Designing a Nanobody Against an Archaeal Pyridoxamine 5'-Phosphate Oxidase Domain Protein

A tryptophan sits in a loop of our target, just past the end of a helix, with a lysine close by on either side. This stretch and some neighbouring strands form the site we study. The target is a pyridoxamine 5'-phosphate oxidase N-terminal domain-containing protein from a Candidatus Bathyarchaeota archaeon. All structures and binding outcomes here are computed, and none has been measured.

Target sequence: MVSLREVINKFGTLSHVVLATVEGTKPRLRPMTLVRHGASFFFATGSEANKVKQLESNPQVEIILQWKEEPNNGYIRLDGKAVRETNKETVADLYERFEYLSKLWKGPDDPTLVVYRVEARNYDYMKPGEWASIKIG

Starting nanobody: DVQLVESGGGVVQPGGSLRLSCVASGYEVFLFVLGWYRQAPGKEREKVAHIYIGGSTDYADSAKGRFTISRDESKNTVYLQMNSLRPEDTAAYYCRAYTFFGAGSYWGQGTLVTVSS

Predicted starting complex, target first:
């Protein structure tokens, strides 16, 4: 039996994922860094990015984490919403904790830094060595 | 793959000027060319200038007032305007780029600047 905690722990504190957003009726994909802080997942982007406009119109997202493991790869798909994080203390904590943010933005108050909190609805887990994924949540 | 290509280096007399360019290209364009670094012979590579996504800039003390970093987003290009050049500015100059997914940074292959009379 695969638990929700086991699935969430596969992401770790920092993971490299693919983020899907919606632009009208079209899916859009790009690589992203997904970070875990407390009980929540977050990602950061620039205020002028196309994904910001897309998320303002439609907050629906899907996120896939994939890893190689012998004899087969595993993956998890996270389905949910991305909501702009407006709590300044949370943004500042993320900025201080994750060095890549300070390379891209001058400070946590930079108006071009936009942080999203991912509100997970469910997960779809393909455990390595299995032939069918299982839905959790 | 990602490529960063510097250009504009050369030989110049003290007091002269050069403009370096760094063009980012590749299969995926999620890179932000954010900085210029330099390495003089026998020295460690050091930051010269940095431009953040929001447009703010930082300069090393040795560059302040003489060098200007700028970005042309329409051409995916970052520049370093170097004025009042001195012999101690002689170095290989490298641009550096980052991505949103934090997978480290990328370097160009460098362009040589020589300041000599």
């Amino acid at each position: 039996m695969v638990s929700l905690r086991e699935v969430i722990n596969k992401f770790g504190t920092l993971s490299h994922v693919v983020l899907a957003t919606v632009e009208g009726t079209k899916p859009r994909l790009r690589p992203m860094t997904l970070v875990r802080h407390g009980a929540s997942f977050f990602f950061a982007t620039g205020s002028e990015a196309n994904k910001v406009k897309q998320l303002e119109s439609n907050p629906q997202v899907e996120i896939i984490l994939q890893w190689k493991e012998e004899p087969n790869n595993g993956y998890i798909r996270l389905d949910g919403k991305a909501v702009r994080e407006t709590n300044k203390e949370t943004v500042a904590d993320l900025y201080e904790r994750f060095e890549y943010l300070s390379k891209l933005w001058k400070g946590p108050d930079d108006p071009t830094l936009v942080v999203y909190r991912v509100e997970a609805r469910n997960y779809d887990y393909m455990k390595p060595g299995e032939w069918a994924s299982i839905k959790i949540g | 793959d990602v490529q960063l290509v510097e250009s504009g280096g050369g030989v110049v007399q003290p007091g002269g000027s050069l403009r370096l360019s760094c063009v980012a290209s590749g299969y995926e364009v999620f890179l932000f060319v954010l900085g210029w670094y330099r390495q003089a012979p026998g020295k460690e590579r050091e930051k010269v200038a940095h431009i953040y996504i929001g447009g703010s800039t930082d300069y090393a003390d040795s560059a302040k007032g003489r060098f200007t970093i700028s970005r042309d987003e329409s051409k995916n290009t970052v520049y370093l305007q170097m004025n009042s050049l001195r012999p101690e500015d002689t170095a290989a100059y490298y641009c550096r780029a980052y991505t949103f997914f934090g997978a480290g940074s990328y370097w160009g292959q460098g362009t040589l600047v020589t300041v000599s009379s």

Numbering runs sequentially along each chain and follows no antibody scheme. Each mutant is built on the baseline, the best design so far, and compared with it.

1. We swap Phe101 to Ser in CDR3, and predicted binding falls sharply. The phenylalanine lies against the target's Pro31 and Thr33, while its backbone hydrogen-bonds to His16 and Thr33. The mutant yields no reliable binding pose. A small polar side chain probably cannot cover this strand surface as the ring does. The baseline stands.

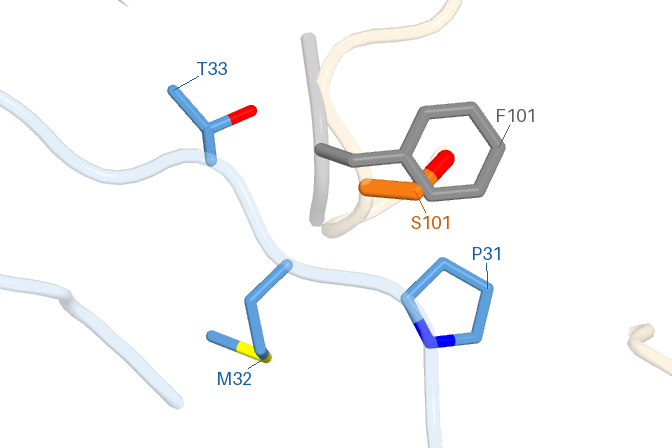
Phe101 to Ser, laid onto the earlier design's pose, with the old side chain gray, the new one orange and the target's Pro31, Met32 and Thr33 blue. The close-ups each come from a single predicted structure, whose polar contacts are dashed; the text follows the consensus of the predictions, so the two can differ.

2. Evaluating Phe30 to Glu in CDR1 together with Phe100 to Met in CDR3, we find stronger predicted binding. Position 30 trades packing on the target's Pro31 for a salt bridge with Lys51. Met100 keeps the hydrophobic contact with the target's Thr45 and Trp105, though the backbone hydrogen bond to Thr33 drops out. Elsewhere, the binder's Tyr98 gains contact with the target's Leu104, and its Arg96 no longer sits near the like-charged Lys103. Better charge pairing may help, but neither swap can be credited alone. Both enter the baseline.

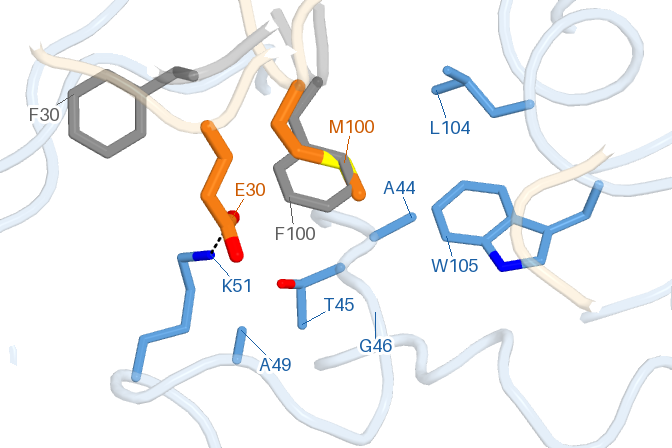
Phe30 to Glu and Phe100 to Met, with the target's Thr45, Ala49, Lys51, Leu104 and Trp105.

3. With Gly102 to Ala in CDR3, predicted binding is about level with the baseline. The glycine backbone hydrogen-bonds to the target's Thr33, whereas alanine only grazes His16. The binder's Phe101 picks up a backbone bond to Thr33, which may compensate. We keep glycine.

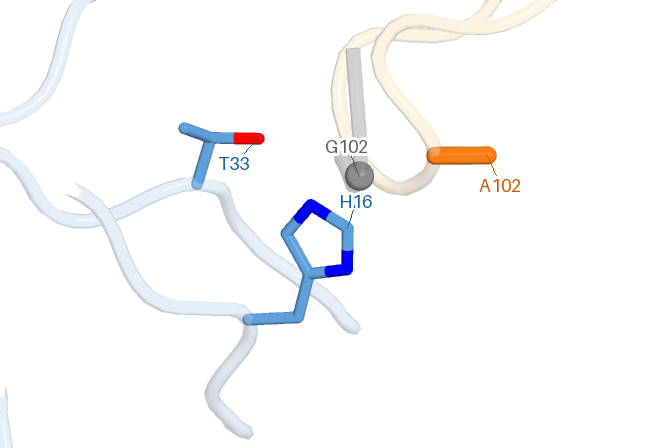
Gly102 to Ala, with the target's His16 and Thr33.

4. For Ser56 to Ile in CDR2, predicted binding remains essentially unchanged. Both side chains rest against the target's Lys106, and the binder's Phe101 again gains a backbone bond to Thr33. Extra hydrophobic bulk apparently adds little beside this flexible lysine. Serine stays.

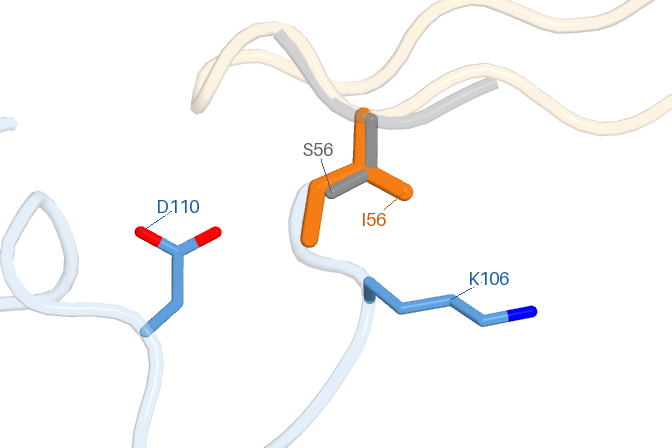
Ser56 to Ile, with the target's Lys106 and Asp110.

5. When we swap Tyr52 to Val in CDR2, predicted binding drops steeply. Tyrosine spans the target's Lys103, Leu104, Trp105 and Lys106, where the helix runs into the loop. With valine, no dependable pose emerges. A short, branched side chain presumably cannot replace the ring's broad surface, so tyrosine is retained.

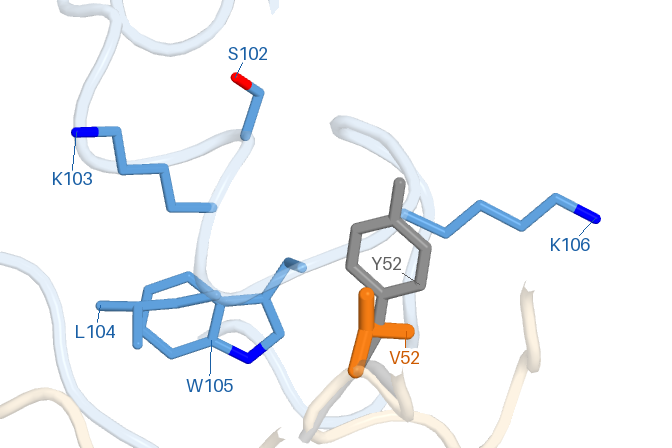
Tyr52 to Val, with the target's Ser102 through Lys106.

6. The Val33 to Ser mutant, altered in CDR1, is predicted to bind more strongly than the baseline. Valine makes no consistent target contact, while serine hydrogen-bonds to the backbone of the target's Lys103 and touches Leu104. Backbone carbonyls at a helix end often lack partners, which may explain why a small hydroxyl suits this spot. The binder's Asp58 also gains a salt bridge with the target's Lys106, although its Glu30 loses Lys51 and its Leu34 loses Leu104. Ser33 joins the baseline.

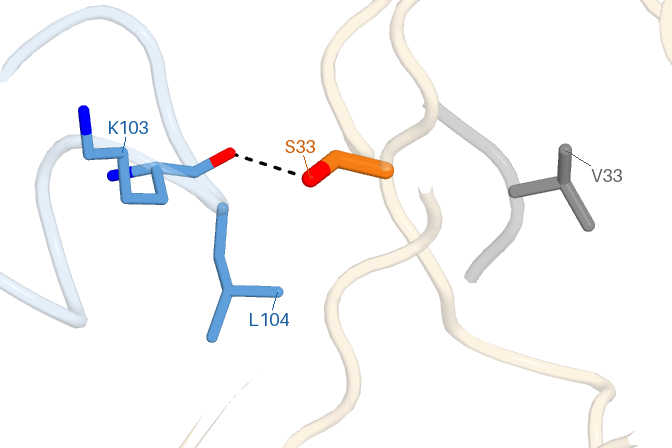
Val33 to Ser, with the old binder laid onto the new pose beside the target's Lys103 and Leu104.

7. With His50 to Leu in CDR2, binding is predicted to be looser. Histidine also hydrogen-bonds to the backbone of the target's Lys103. Leucine has no polar group to offer and only brushes that residue, and the salt bridge from the binder's Asp58 to Lys106 disappears. These lost polar contacts are the likely cost. We keep histidine.

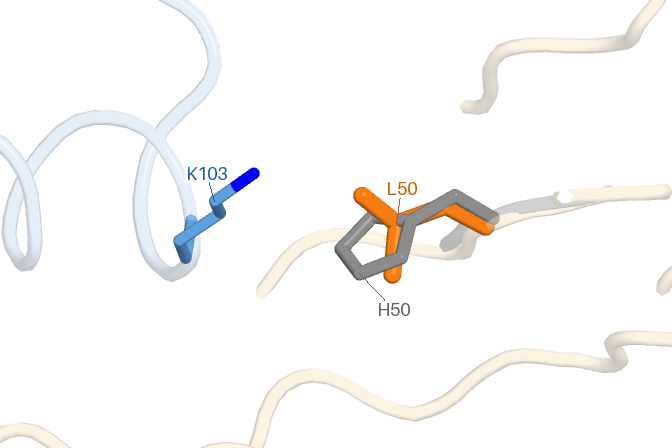
His50 to Leu, with the target's Lys103.

8. For Gly54 to Asn in CDR2 combined with Thr99 to Arg in CDR3, predicted binding deteriorates greatly. Glycine lies in light contact with the target's Trp105, Asp110 and Thr112, and asparagine forms a hydrogen bond to Asp110. However, the binder's Ile53 comes off the target's Trp105, and its Ser56 comes off Lys106. Position 99 only skims the target's Leu104 with either side chain. CDR2 appears to be displaced, but this mutant cannot tell us which swap is responsible. Neither is kept.

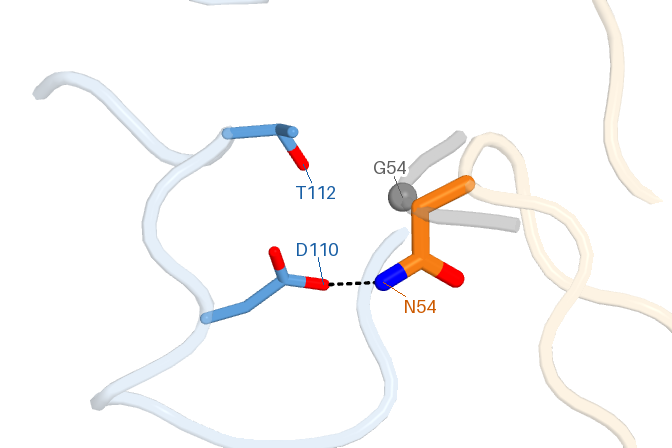
Gly54 to Asn, with the target's Asp110 and Thr112.

9. When we swap Phe101 to Tyr, predicted binding holds steady. Tyrosine preserves the packing on the target's Pro31, adds Met32 and makes a backbone hydrogen bond to Thr33. The binder's Glu30 also comes to touch the target's Ala49. Unlike serine, tyrosine retains the ring, which seems to be enough, and the extra contacts bring no clear gain. Phenylalanine remains.

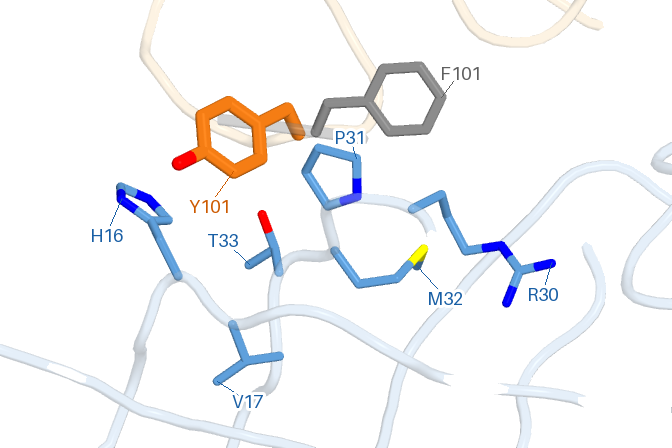
Phe101 to Tyr, with the target's His16, Pro31, Met32 and Thr33.

10. Evaluating Ser33 to Val together with Phe101 to Leu, we find weaker predicted binding. Valine gives up serine's contacts with the target's Lys103 backbone and Leu104. Leucine packs against the target's Pro31 and Met32, with backbone bonds to His16 and Thr33. The binder's Val29 gains contact with the target's Pro31, its Glu30 recovers Lys51, and its Leu34 recovers Leu104. Mutant 6 suggests that losing serine accounts for at least part of the decline, so leucine's own effect is unresolved. The baseline stands.

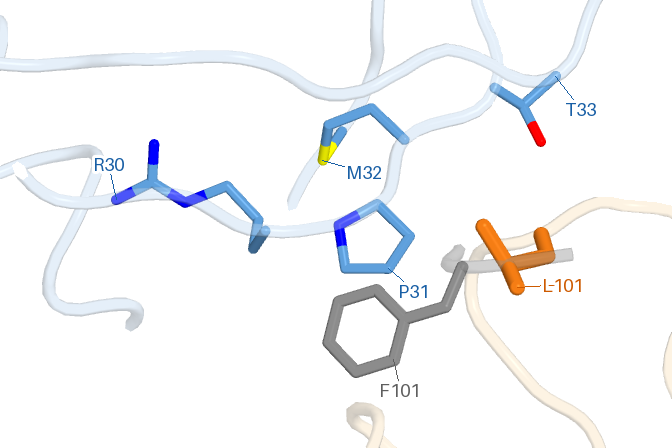
Phe101 to Leu, with the target's Arg30 through Thr33.

11. With Tyr98 to Phe in CDR3, predicted binding is about the same as the baseline's. The ring still lies on the target's Lys103, though contact with Leu104 lapses. The hydroxyl therefore looks dispensable, but removing it gains nothing, and tyrosine stays.

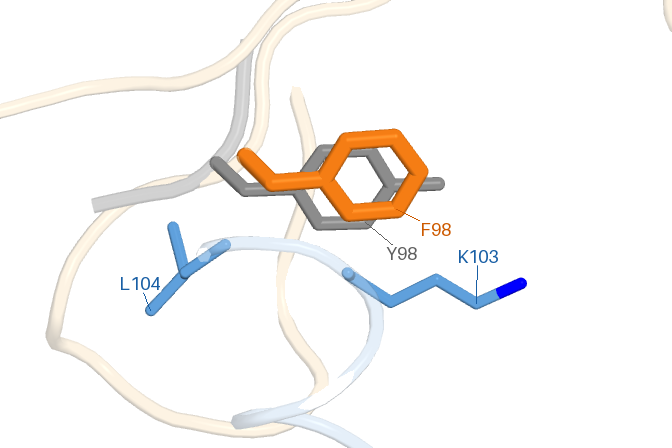
Tyr98 to Phe, with the target's Lys103 and Leu104.

12. For Ser33 to Arg, predicted binding deteriorates severely. Serine fits against the target's Lys103 backbone and Leu104, whereas the arginine mutant has no trustworthy pose. Arginine can donate hydrogen bonds too, but it is probably too long for this space and brings positive charge toward a lysine. We keep serine.

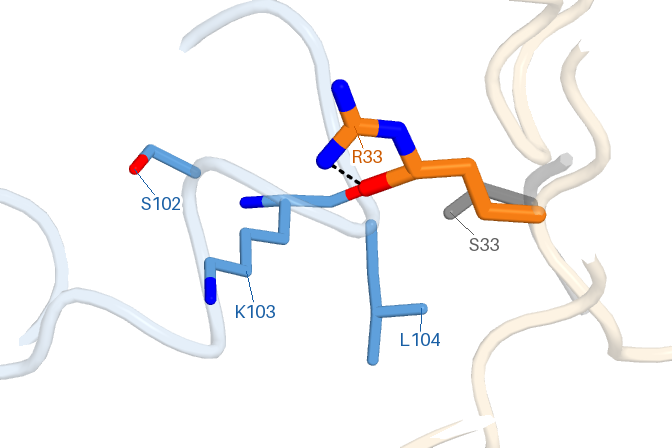
Ser33 to Arg, with the target's Ser102, Lys103 and Leu104.

13. When we swap Gly54 to Gln, predicted binding falls a long way. Where glycine scarcely touches the target's loop, glutamine hydrogen-bonds to Asp110 and packs against it and Thr112. Yet the binder's Ser56 loses the target's Lys106, as in mutant 8. A swap at position 54 alone can thus be very costly, even when it adds a hydrogen bond. Glycine stays.

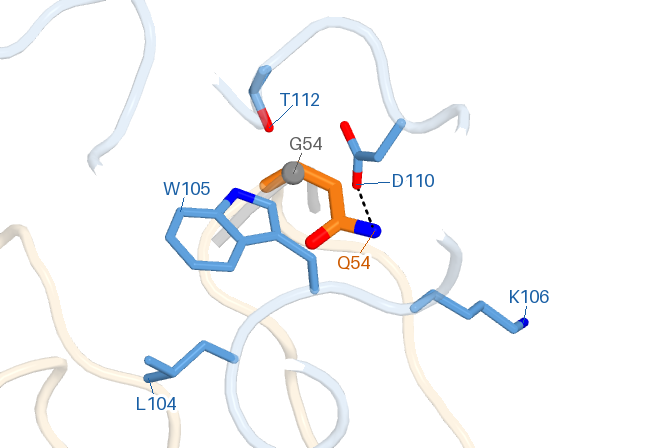
Gly54 to Gln, with the target's Trp105, Lys106, Asp110 and Thr112.

14. The Gly54 to Ala mutant is predicted to bind more weakly, though the loss is smaller than with glutamine. The added methyl meets the target's Thr112, and the binder's Ala103 gains contact with the target's Leu14, but Ser56 again parts from Lys106. All the replacements tried at position 54 share that loss, suggesting that CDR2 needs glycine's small size or backbone freedom to seat properly. The baseline is unchanged.

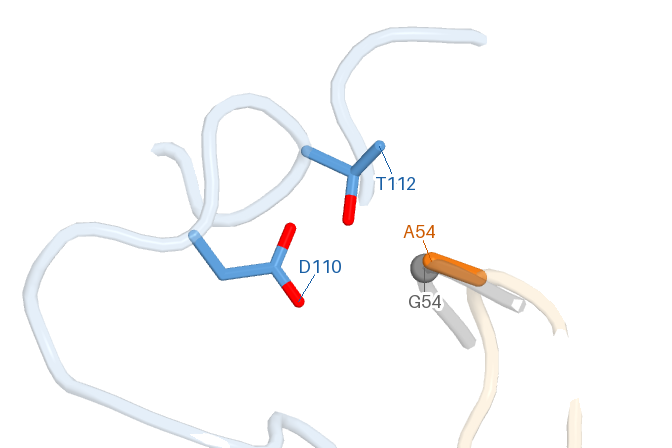
Gly54 to Ala, with the target's Asp110 and Thr112.

15. With Tyr27 to Glu in CDR1, binding is predicted to be tighter. Tyrosine hydrogen-bonds to the backbone of the target's Leu29 and packs against Arg30 and Pro31, while glutamate has no lasting target contact. These changes do not explain the gain, although a negative charge might suit the basic residues nearby. Glu27 is carried forward.

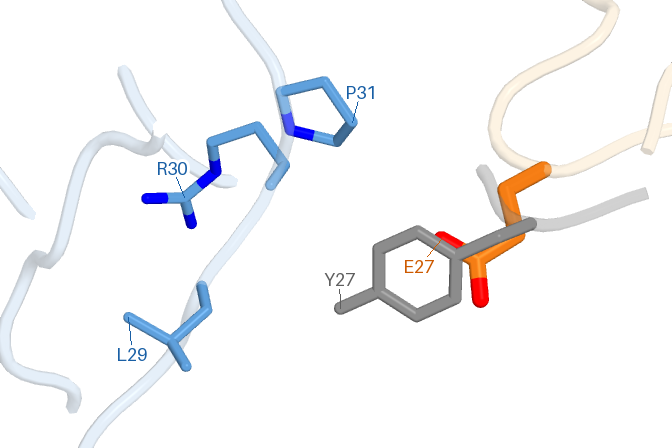
Tyr27 to Glu, with the target's Leu29, Arg30 and Pro31.

Mutant 15 is the best design overall. It carries Tyr27 to Glu, Phe30 to Glu, Val33 to Ser and Phe100 to Met, and is predicted to bind far more strongly than the starting nanobody, with a confidently modelled interface.

Final nanobody: DVQLVESGGGVVQPGGSLRLSCVASGEEVELFSLGWYRQAPGKEREKVAHIYIGGSTDYADSAKGRFTISRDESKNTVYLQMNSLRPEDTAAYYCRAYTMFGAGSYWGQGTLVTVSS

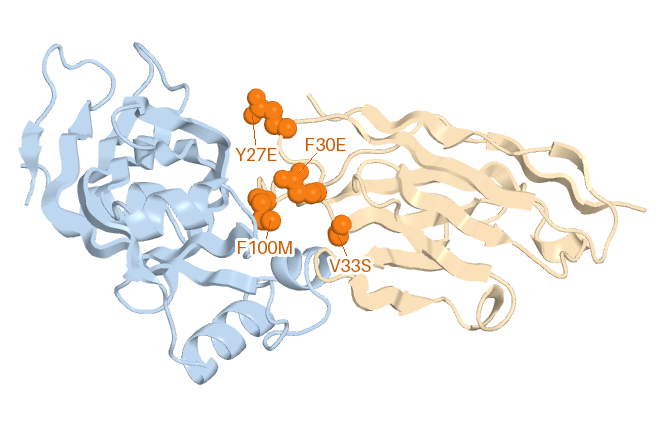
The whole final complex, with the target pale blue, the binder pale orange and the side chains that differ from the start as orange spheres.

What does this target want? Along its stretch from Lys103 to Lys106, the predictions favor a broad aromatic ring at binder position 52, a small hydroxyl at 33 and a hydrogen-bonding side chain such as histidine at 50. In the final model, the binder's Ile53 also packs against Leu104 and Trp105 and pairs backbone to backbone with Leu104. Position 54 does best as glycine, while 98 accepts either tyrosine or phenylalanine and 56 either serine or isoleucine.

On the target's strands, the predictions favor a large hydrophobic side chain at binder position 101, with phenylalanine or tyrosine covering Pro31. The binder's Met100 lies against the target's Met32, Thr45 and Trp105 and makes backbone bonds to Thr33. An acidic CDR1 also appears welcome, though the final salt bridge to the target's Lys51 comes from the binder's original Glu28 rather than either new glutamate.

The predictions argue against small replacements for the binder's rings at 52 and 101, arginine at 33, leucine at 50 and any of the side chains tried at 54, even those that add contacts.